Nanobody design against an HTH crp-type domain-containing protein

A loop arginine stood out as the only basic residue in a site otherwise made of hydrophobic, polar and acidic side chains. It belonged to the target, an HTH crp-type domain-containing protein from a bioreactor metagenome. All structures and outcomes here came from computational prediction and scoring of the interface, not from measurement.

The target sequence was: MQYIKSLSLNSQGMNRKITMLTQKTLRENILEYLKQQTILQNSATVLLPISKKELADYLGVQRPSLFRELKNLKEEGLIEINNRSVRIVR

The starting binder, a nanobody, was: QVQLVESGGGSAQPGGSLRLSCAVSGSTSDVSLLGWFRQAPGKQRELVARIARDDGSTNYADSVKGRFTISRDNGWNTVYLQSNSLKPEDSAVYYCNVHVFYRAVRPFYAYWGQGTQVTVSS

Computed backbone of the complex, before any changes:
């Protein structure tokens, strides 16, 4: 998935190298998204601006995969999540 | 783009109430989150309350839960913060804030008001 997405975004060849350096697991993509949201929202407590269905689409995964990984992150103590309110645990 | 004007700040005694208002104007169709932050002298700016435009979901700082309520008018032209049971530690400059997200694929911008002072006497 990441390679196909990277190649389709790379209409001019030289940016391909940068895109491939950003290939990430689902977990890493979730945490990167949440980190970006903490910066944009100026808070470690994030209110998701979109539904989890829309977030799954954004991340290029099926909803069950997103929900499973969010559960894993919660159980590992890396996030606290209640509905759309997410706190990043340091 | 988006202009934010806060009002309703002022002085209160402990246990008192203030209602803060934020007039929201400009290109607001992509606004997804609206909220209030505050900053006391010598401290970092902190979230007070936020509301999602699409389904009305909220979150609040623990320090204000049960005392403060975020709301808005039907047209999302004004966002309110009803601040009850005020304490001296609520004294701060309160800032209105909106986030504009261009679809889920890209974060876009945050816009901030100029702030309104709330002072609760000890």
């Amino acid at each position: 998935m990441q390679y196909i997405k990277s190649l389709s975004l790379n209409s001019q060849g030289m940016n391909r190298k940068i895109t491939m350096l950003t290939q990430k697991t689902l977990r890493e993509n979730i945490l990167e998204y949440l980190k970006q949201q903490t910066i944009l929202q100026n808070s470690a407590t994030v209110l998701l601006p979109i539904s989890k269905k829309e977030l799954a689409d954004y991340l290029g995964v099926q909803r069950p995969s997103l929900f499973r990984e969010l559960k894993n992150l919660k159980e590992e103590g890396l996030i606290e999540i209640n509905n759309r309110s997410v706190r990043i645990v340091r | 783009q988006v202009q934010l004007v806060e009002s309703g700040g002022g002085s209160a005694q402990p246990g008192g109430s203030l209602r803060l208002s934020c007039a929201v104007s400009g290109s607001t169709s992509d606004v997804s989150l609206l909220g209030w932050f505050r900053q006391a002298p010598g401290k970092q700016r902190e979230l007070v309350a936020r509301i999602a435009r699409d389904d009305g979901s909220t979150n609040y700082a623990d320090s204000v839960k049960g005392r403060f309520t975020i709301s808005r008018d039907n047209g999302w032209n004004t966002v309110y913060l009803q601040s009850n049971s005020l304490k001296p530690e609520d004294s701060a400059v309160y800032y209105c804030n909106v986030h504009v997200f261009y679809r889920a694929v890209r974060p876009f911008y945050a816009y901030w008001g100029q702030g309104t002072q709330v002072t609760v006497s000890s």

Numbering runs sequentially along each chain, not by an antibody scheme, and all mutations were in the binder. At the start, that arginine, target Arg84, formed salt bridges with Asp54 and Asp55 in the binder's CDR2 loop, while binder Leu33 and Arg50 lay against target Gln41 and Leu47. Each trial was compared with the parent sequence, the best design up to that point.

Trial 1 combined p.Arg50Lys and p.Ala52Ser in CDR2. Arg50 had hydrogen-bonded to the backbone and side chain of target Gln41, and Ala52 had grazed target Leu47 and Arg84. The variant scored below the parent sequence and was dropped. It could not be placed reliably on the target, so neither mutation could be singled out.

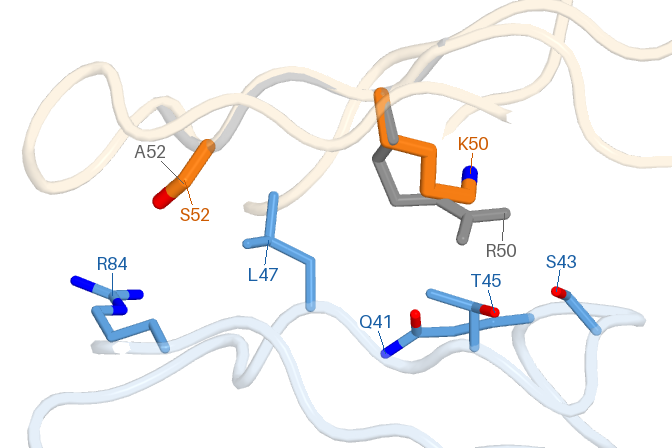
The p.Arg50Lys and p.Ala52Ser variant is overlaid on the earlier pose, with old side chains gray, new ones orange and target residues, including Gln41, Leu47 and Arg84, blue. Only one of the repeated predictions is pictured each time, with dashes for its possible hydrogen bonds; only those that persist from model to model count as bonds in the text.

Trial 2 made p.Ile51Pro at a CDR2 residue that had only brushed target Leu47. The modelled interface deteriorated, and no dependable pose emerged. Proline restricts the backbone and lacks an amide hydrogen, so it may have distorted the support for neighbouring contact residues.

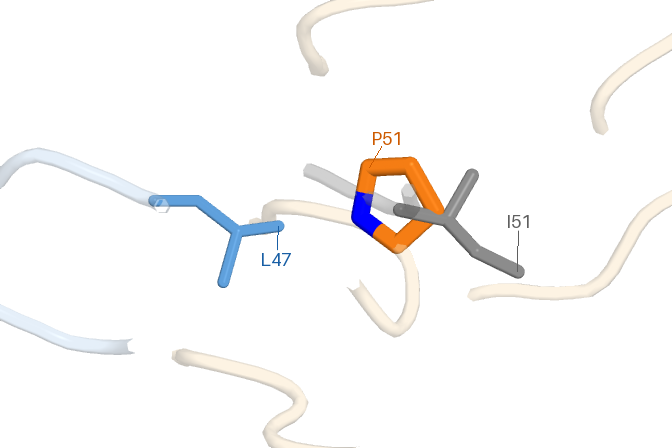
The p.Ile51Pro variant is overlaid on the earlier pose beside target Leu47.

Trial 3 paired p.Phe101Ile with p.Pro107Glu in CDR3. Phe101 had made no consistent target contact, and Pro107 had just reached target Gln36. The variant scored about level with the parent sequence, which was retained. In a shifted pose, Ile101 met target Pro49 and Ile50, and Glu107 formed a salt bridge with target Lys17. Hydrogen bonds to the target backbone appeared elsewhere, while binder Asn59 lost its bond to target Ser85. The new contacts brought no net benefit.

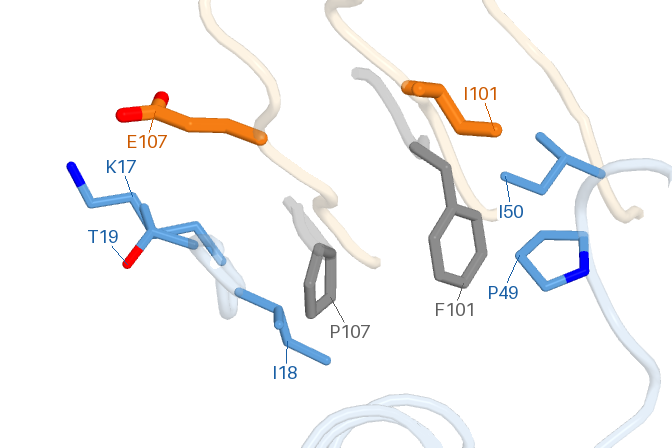
Mutations p.Phe101Ile and p.Pro107Glu appear near target Lys17, Pro49 and Ile50, with the old binder overlaid on the new pose.

Trial 4 introduced p.Asp54Val and p.Asn59Leu in CDR2. Asp54 had paired with target Arg84 but also sat near the like charge of target Glu54. Asn59 had rested on target Leu47 and hydrogen-bonded to Ser85. The modelled interface improved, and both mutations entered the parent sequence. Val54 lay against target Arg84, Leu59 covered target Thr45 and Leu47, and binder Ala52 settled onto that same leucine, although binder Arg50 lost its bond to the target Gln41 side chain. Relief of charge repulsion and better hydrophobic packing were both plausible causes, but their shares could not be separated.

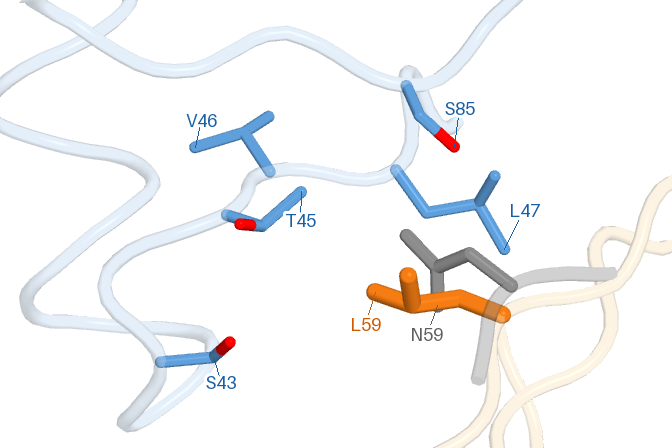
The p.Asn59Leu mutation is shown with target Thr45, Val46, Leu47 and Ser85.

Trial 5 applied p.Val54Thr to the valine lying against target Arg84. The result was inferior by the score and had no trustworthy pose. Threonine has nearly the shape of valine but replaces a methyl with a hydroxyl, which suggested that nonpolar character mattered here.

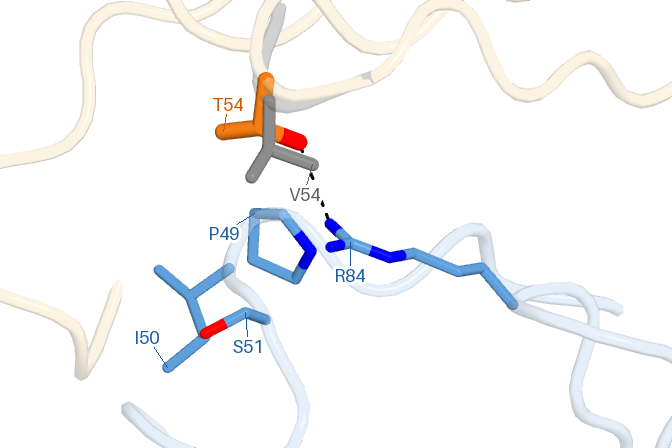
The p.Val54Thr mutation is shown near target Ser51 and Arg84.

Trial 6 joined p.Val54Gln to p.Ser57Asn, changing CDR2 residues that had both leaned on target Arg84. The pair was predicted to impair binding severely, and the binder's placement became uncertain. A longer, polar residue at 54 may have fitted poorly, though Asn57 could also have been responsible.

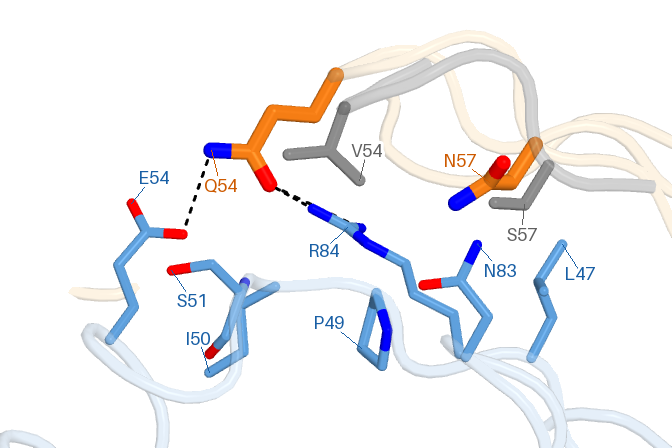
Mutations p.Val54Gln and p.Ser57Asn appear with target Ser51, Glu54, Asn83 and Arg84.

Trial 7 tested p.Leu33Glu in CDR1 with p.Thr58Ile in CDR2. Leu33 had nestled against target Gln41, Leu47 and Pro49, whereas Thr58 had only skimmed target Leu47 and Ser85. The variant scored far below the parent sequence and gave no reliable pose. Burying a charge against a largely nonpolar patch was a likely cost, but that mutation was not tested alone.

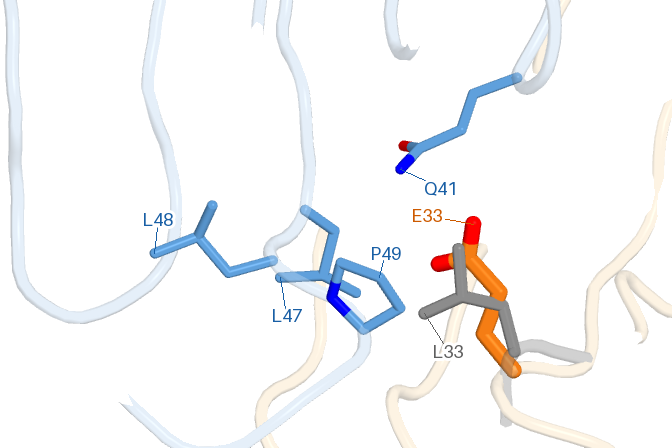
The p.Leu33Glu mutation is overlaid on the earlier pose near target Gln41, Leu47 and Pro49.

Trial 8 made p.Asp55Glu, lengthening the CDR2 side chain that had touched target Arg84 and formed a salt bridge with it. The modelled interface deteriorated. Glu55 still touched the arginine and hydrogen-bonded to target Asn83, but the salt bridge was gone and the pose moved. Binder Ala52 came away from target Leu47, and binder Val54 and Ser57 from target Arg84. The extra methylene probably displaced CDR2, a loss that new CDR3 contacts with target Glu54 and Tyr58 did not offset.

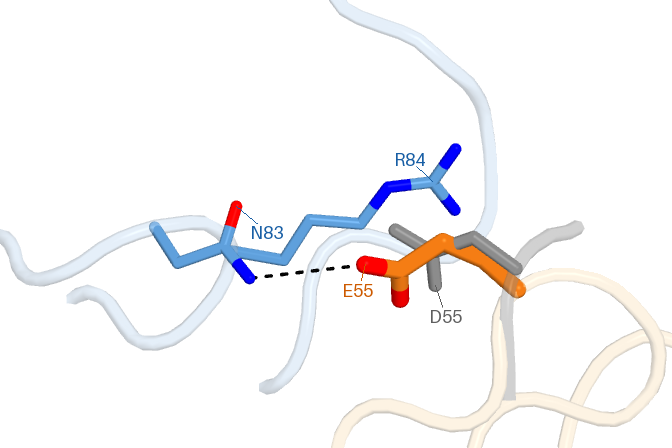
The p.Asp55Glu mutation is shown beside target Asn83 and Arg84.

Trial 9 combined p.Leu33Pro and p.Leu59Trp. Both leucines had contacted target Leu47, the first also reaching Gln41 and Pro49 and the second Thr45. The variant was far inferior by the score, with its position on the target unresolved. Proline may have bent CDR1, or tryptophan may have been too bulky for its place.

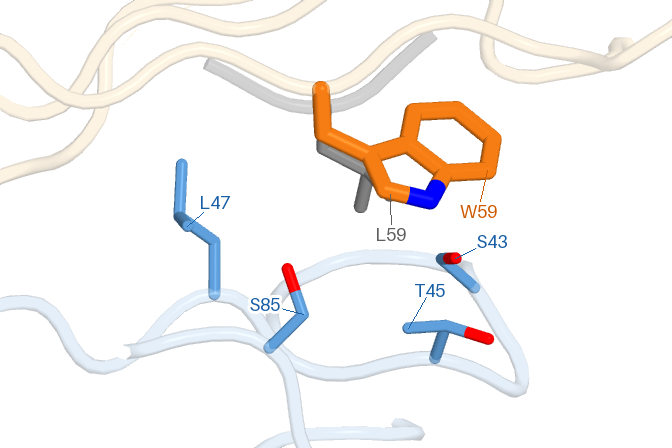
The p.Leu59Trp mutation is overlaid on the earlier pose near target Thr45, Leu47 and Ser85.

Trial 10 brought together p.Asp55Tyr and p.Phe101Leu. Asp55 had held its salt bridge to target Arg84, and in this parent sequence Phe101 had rested on target Ile50. The modelled interface deteriorated sharply, leaving no dependable pose from which to read the cause.

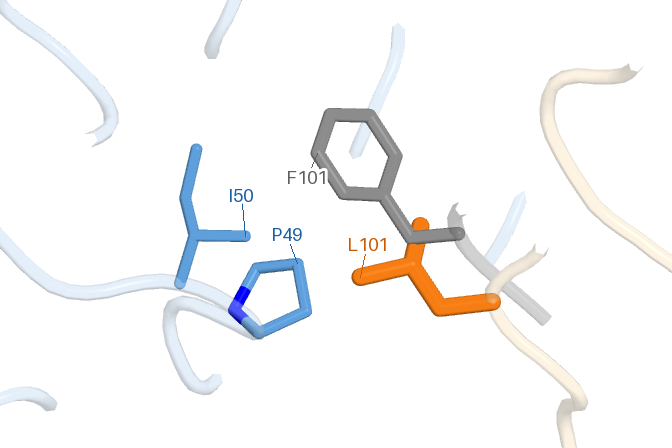
The p.Phe101Leu mutation is shown with target Pro49 and Ile50.

Trial 11 made p.Phe101Leu alone, again replacing the ring on target Ile50. Predicted binding was essentially unchanged, and the parent sequence kept Phe101. Leu101 scarcely reached Ile50, so that contact seemed to matter little at this stage. By inference, the previous trial's loss came mainly from p.Asp55Tyr, which put a large ring in place of a short acid.

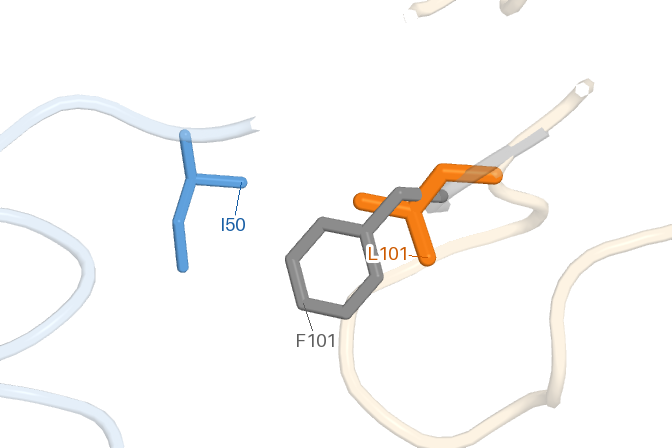
The p.Phe101Leu mutation is shown beside target Ile50.

Trial 12 introduced p.Leu33Tyr where leucine had fitted against target Gln41, Leu47 and Pro49. The variant scored far below the parent sequence and could not be positioned with confidence. This single mutation showed that binder position 33 was itself sensitive. Together with the glutamate and proline variants, it suggested a snug space suited to leucine's size and nonpolar surface.

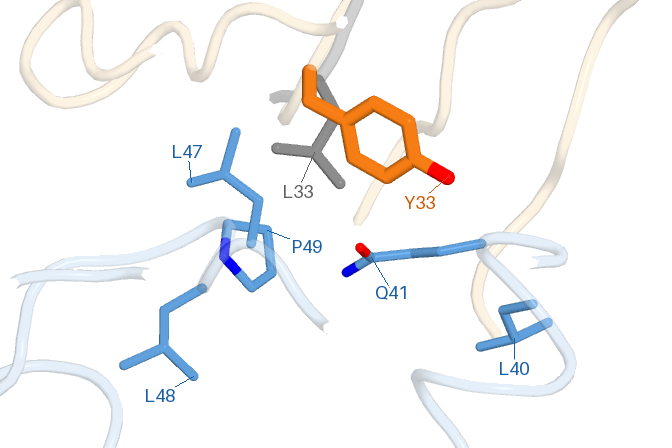
The p.Leu33Tyr variant is overlaid on the earlier pose among target Gln41, Leu47 and Pro49.

Trial 13 paired p.Ser32Val in CDR1 with p.Asp55Ser. Ser32 had lightly touched target Pro49, and Asp55 had been paired with target Arg84. The mutations were predicted to impair binding greatly, and no reliable pose was found. Loss of the charge pair, crowding by the branched valine, or both could have explained it.

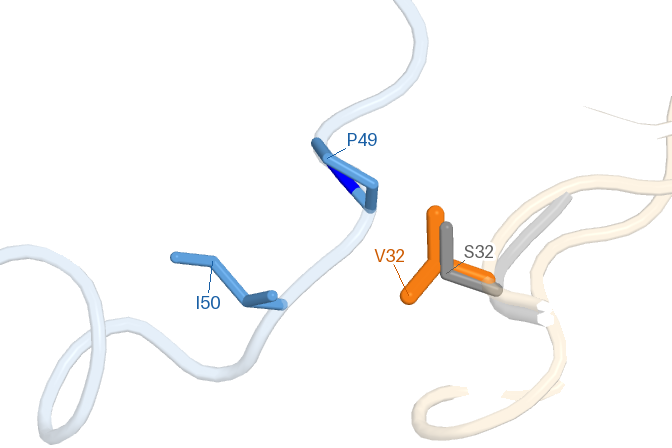
The p.Ser32Val mutation is overlaid on the earlier pose beside target Pro49 and Ile50.

Trial 14 made p.Arg50Asn. Arg50 had lain across target Gln41 and Leu47 and hydrogen-bonded to the Gln41 backbone. The variant was superior by the score and became the parent sequence. Asn50 hardly touched either residue, but binder framework Phe37 moved from target Asn42 to Gln41, the backbone of binder Arg45 bonded to target Asn42, and binder Phe101 reached target Tyr58. A shorter, neutral side chain may have let the framework settle more favorably, which the long, charged lysine of trial 1 would not have offered.

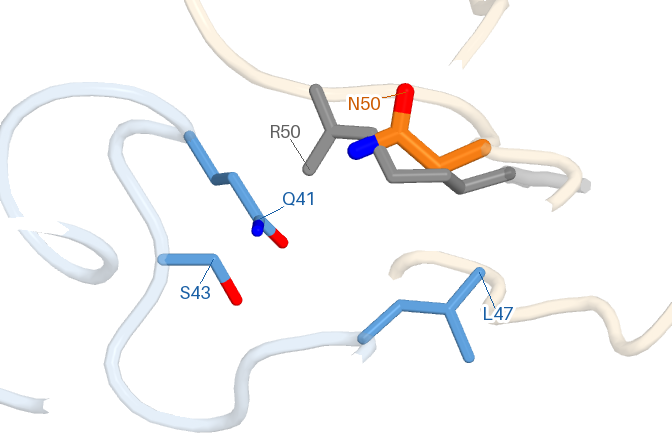
The p.Arg50Asn mutation is shown with target Gln41, Ser43 and Leu47.

Trial 15 applied p.Phe108Ile to a CDR3 ring that had sat among target Tyr33, Leu40, Pro49, Ile50 and Tyr58. The modelled interface deteriorated. Of those partners Ile108 kept only Leu40, and binder His99 lost contact with target Gln41, although binder Arg103 gained one with target Glu54. The smaller, branched side chain apparently could not span this hydrophobic pocket.

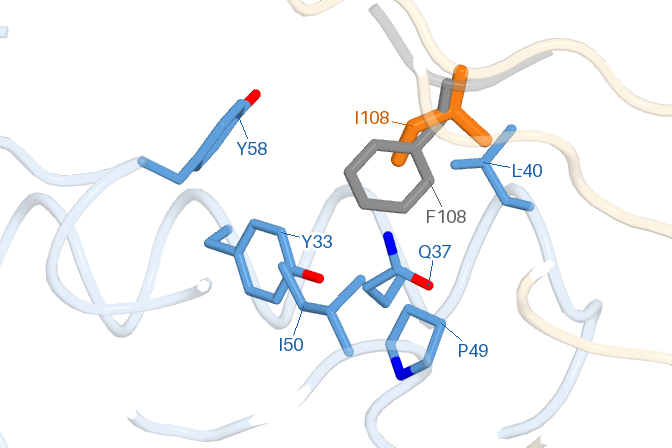
The p.Phe108Ile mutation is shown among target Tyr33, Leu40, Pro49, Ile50 and Tyr58.

Trial 16 tested p.Pro107Ser at the adjacent CDR3 position, which had no persistent target contact. The variant scored above the parent sequence and replaced it. The pose shifted, but Ser107 made no lasting contact either, so contacts did not explain the gain. A freer backbone beside binder Phe108 was one possibility, although glutamate here had brought no gain alongside another mutation in trial 3.

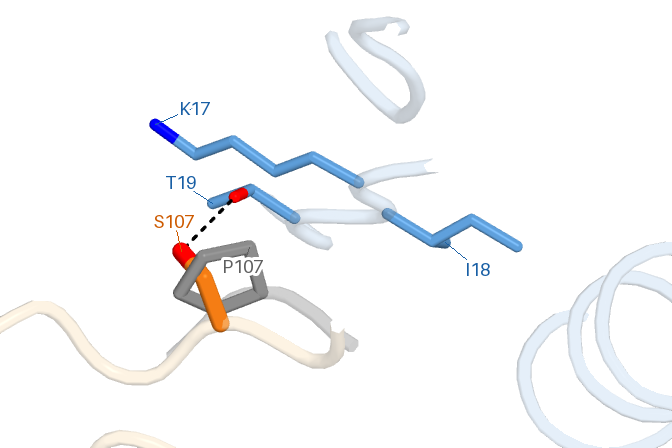
The p.Pro107Ser mutation appears near target Lys17, Ile18 and Thr19, with the old binder overlaid on the new pose.

Trial 17 changed that non-contacting serine with p.Ser107Gln. The variant was about equal by the score, and Ser107 stayed. Gln107 likewise found no stable partner, and binder Asp55 ceased to rest on target Arg84. Side-chain length at 107 seemed unimportant.

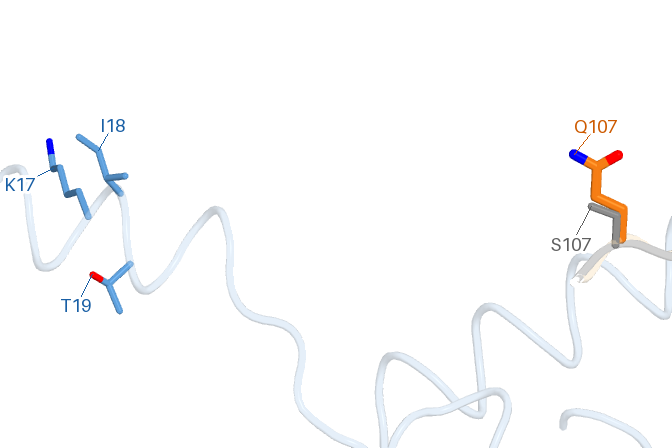
The p.Ser107Gln mutation is shown near target Lys17, Ile18 and Thr19.

Trial 18 combined p.His99Thr and p.Tyr111Ile in CDR3. His99 had lain against target Leu40 and Gln41, and Tyr111 had grazed target Asn10. The pair was predicted to improve binding and was carried forward. In a shifted pose, Thr99 only brushed target Leu40 and Ile111 had no regular contact. Smaller side chains may have helped CDR3 settle, but the contacts gave no clear explanation and neither mutation could be credited alone.

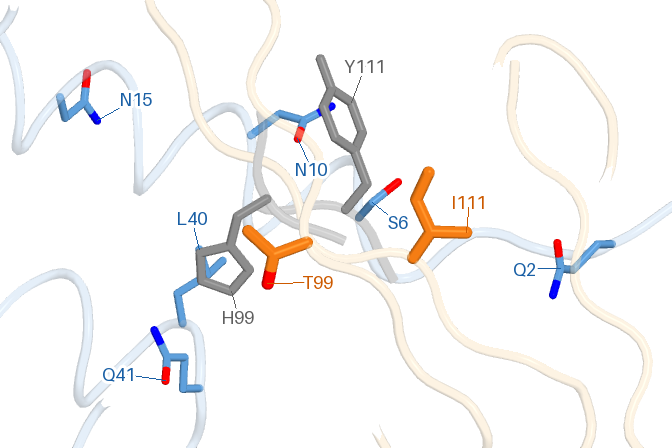
Mutations p.His99Thr and p.Tyr111Ile appear with target Asn10, Leu40 and Gln41.

Trial 19 introduced p.Val54Leu and p.Phe108Trp. Val54 had contacted target Ser51 and Arg84, and Phe108 had occupied its hydrophobic pocket. The modelled interface deteriorated greatly, and the variant was dropped. Leu54 kept target Ser51 but lost Arg84, while Trp108 kept its pocket partners except target Tyr58. Binder Ser57 lost a hydrogen bond to target Asn83 and binder Phe101 left target Ile50, even as binder Asp55 regained its salt bridge. Either enlargement, or both, may have overfilled a close fit.

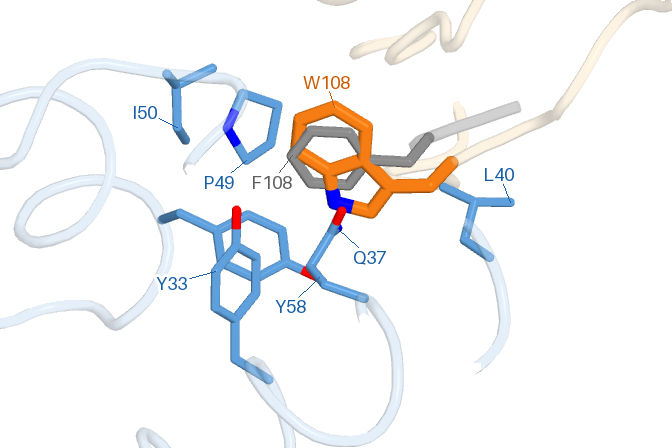
The p.Phe108Trp mutation is shown among target Tyr33, Leu40, Pro49, Ile50 and Tyr58.

The best design overall came from trial 18 and carried p.Arg50Asn, p.Asp54Val, p.Asn59Leu, p.His99Thr, p.Pro107Ser and p.Tyr111Ile. It scored far above the starting design, and its interface was predicted with confidence.

Its sequence was: QVQLVESGGGSAQPGGSLRLSCAVSGSTSDVSLLGWFRQAPGKQRELVANIARVDGSTLYADSVKGRFTISRDNGWNTVYLQSNSLKPEDSAVYYCNVTVFYRAVRSFYAIWGQGTQVTVSS

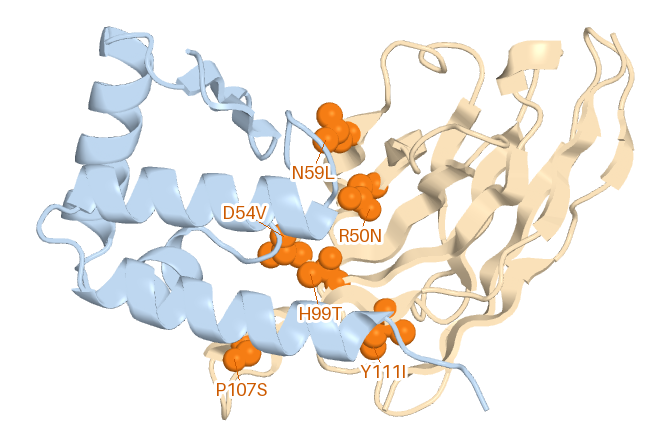
The whole final complex is shown with the target pale blue, the binder pale orange and side chains that differ from the start as orange spheres.

The predictions favored closely sized nonpolar side chains at the core of this interface. Binder Leu33 covered target Gln41, Leu47 and Pro49, binder Leu59 lay along target Thr45 to Leu47 with Ala52 nearby, and binder Phe108 filled the pocket lined by target Tyr33, Leu40, Pro49, Ile50 and Tyr58. Around that pocket, binder Phe101 and Arg106 met target Tyr58, and binder Arg103 formed a salt bridge with target Glu54, though neither arginine was varied. Near target Arg84, the favored binder residues were a compact, nonpolar Val54, a small Ser57 and a short Asp55. The Asp55 salt bridge was absent from the best design, so size may have mattered there as much as charge.

The predictions also favored a short, neutral residue at binder position 50, serine or glutamine over proline at 107, and the smaller pair of Thr99 and Ile111. Single mutations argued against tyrosine at 33, proline at 51, threonine at 54, a longer acid at 55 and an isoleucine in place of the ring at 108. Paired mutations added less certain warnings against charge or proline at 33 and extra bulk at 54, 55, 59 or 108.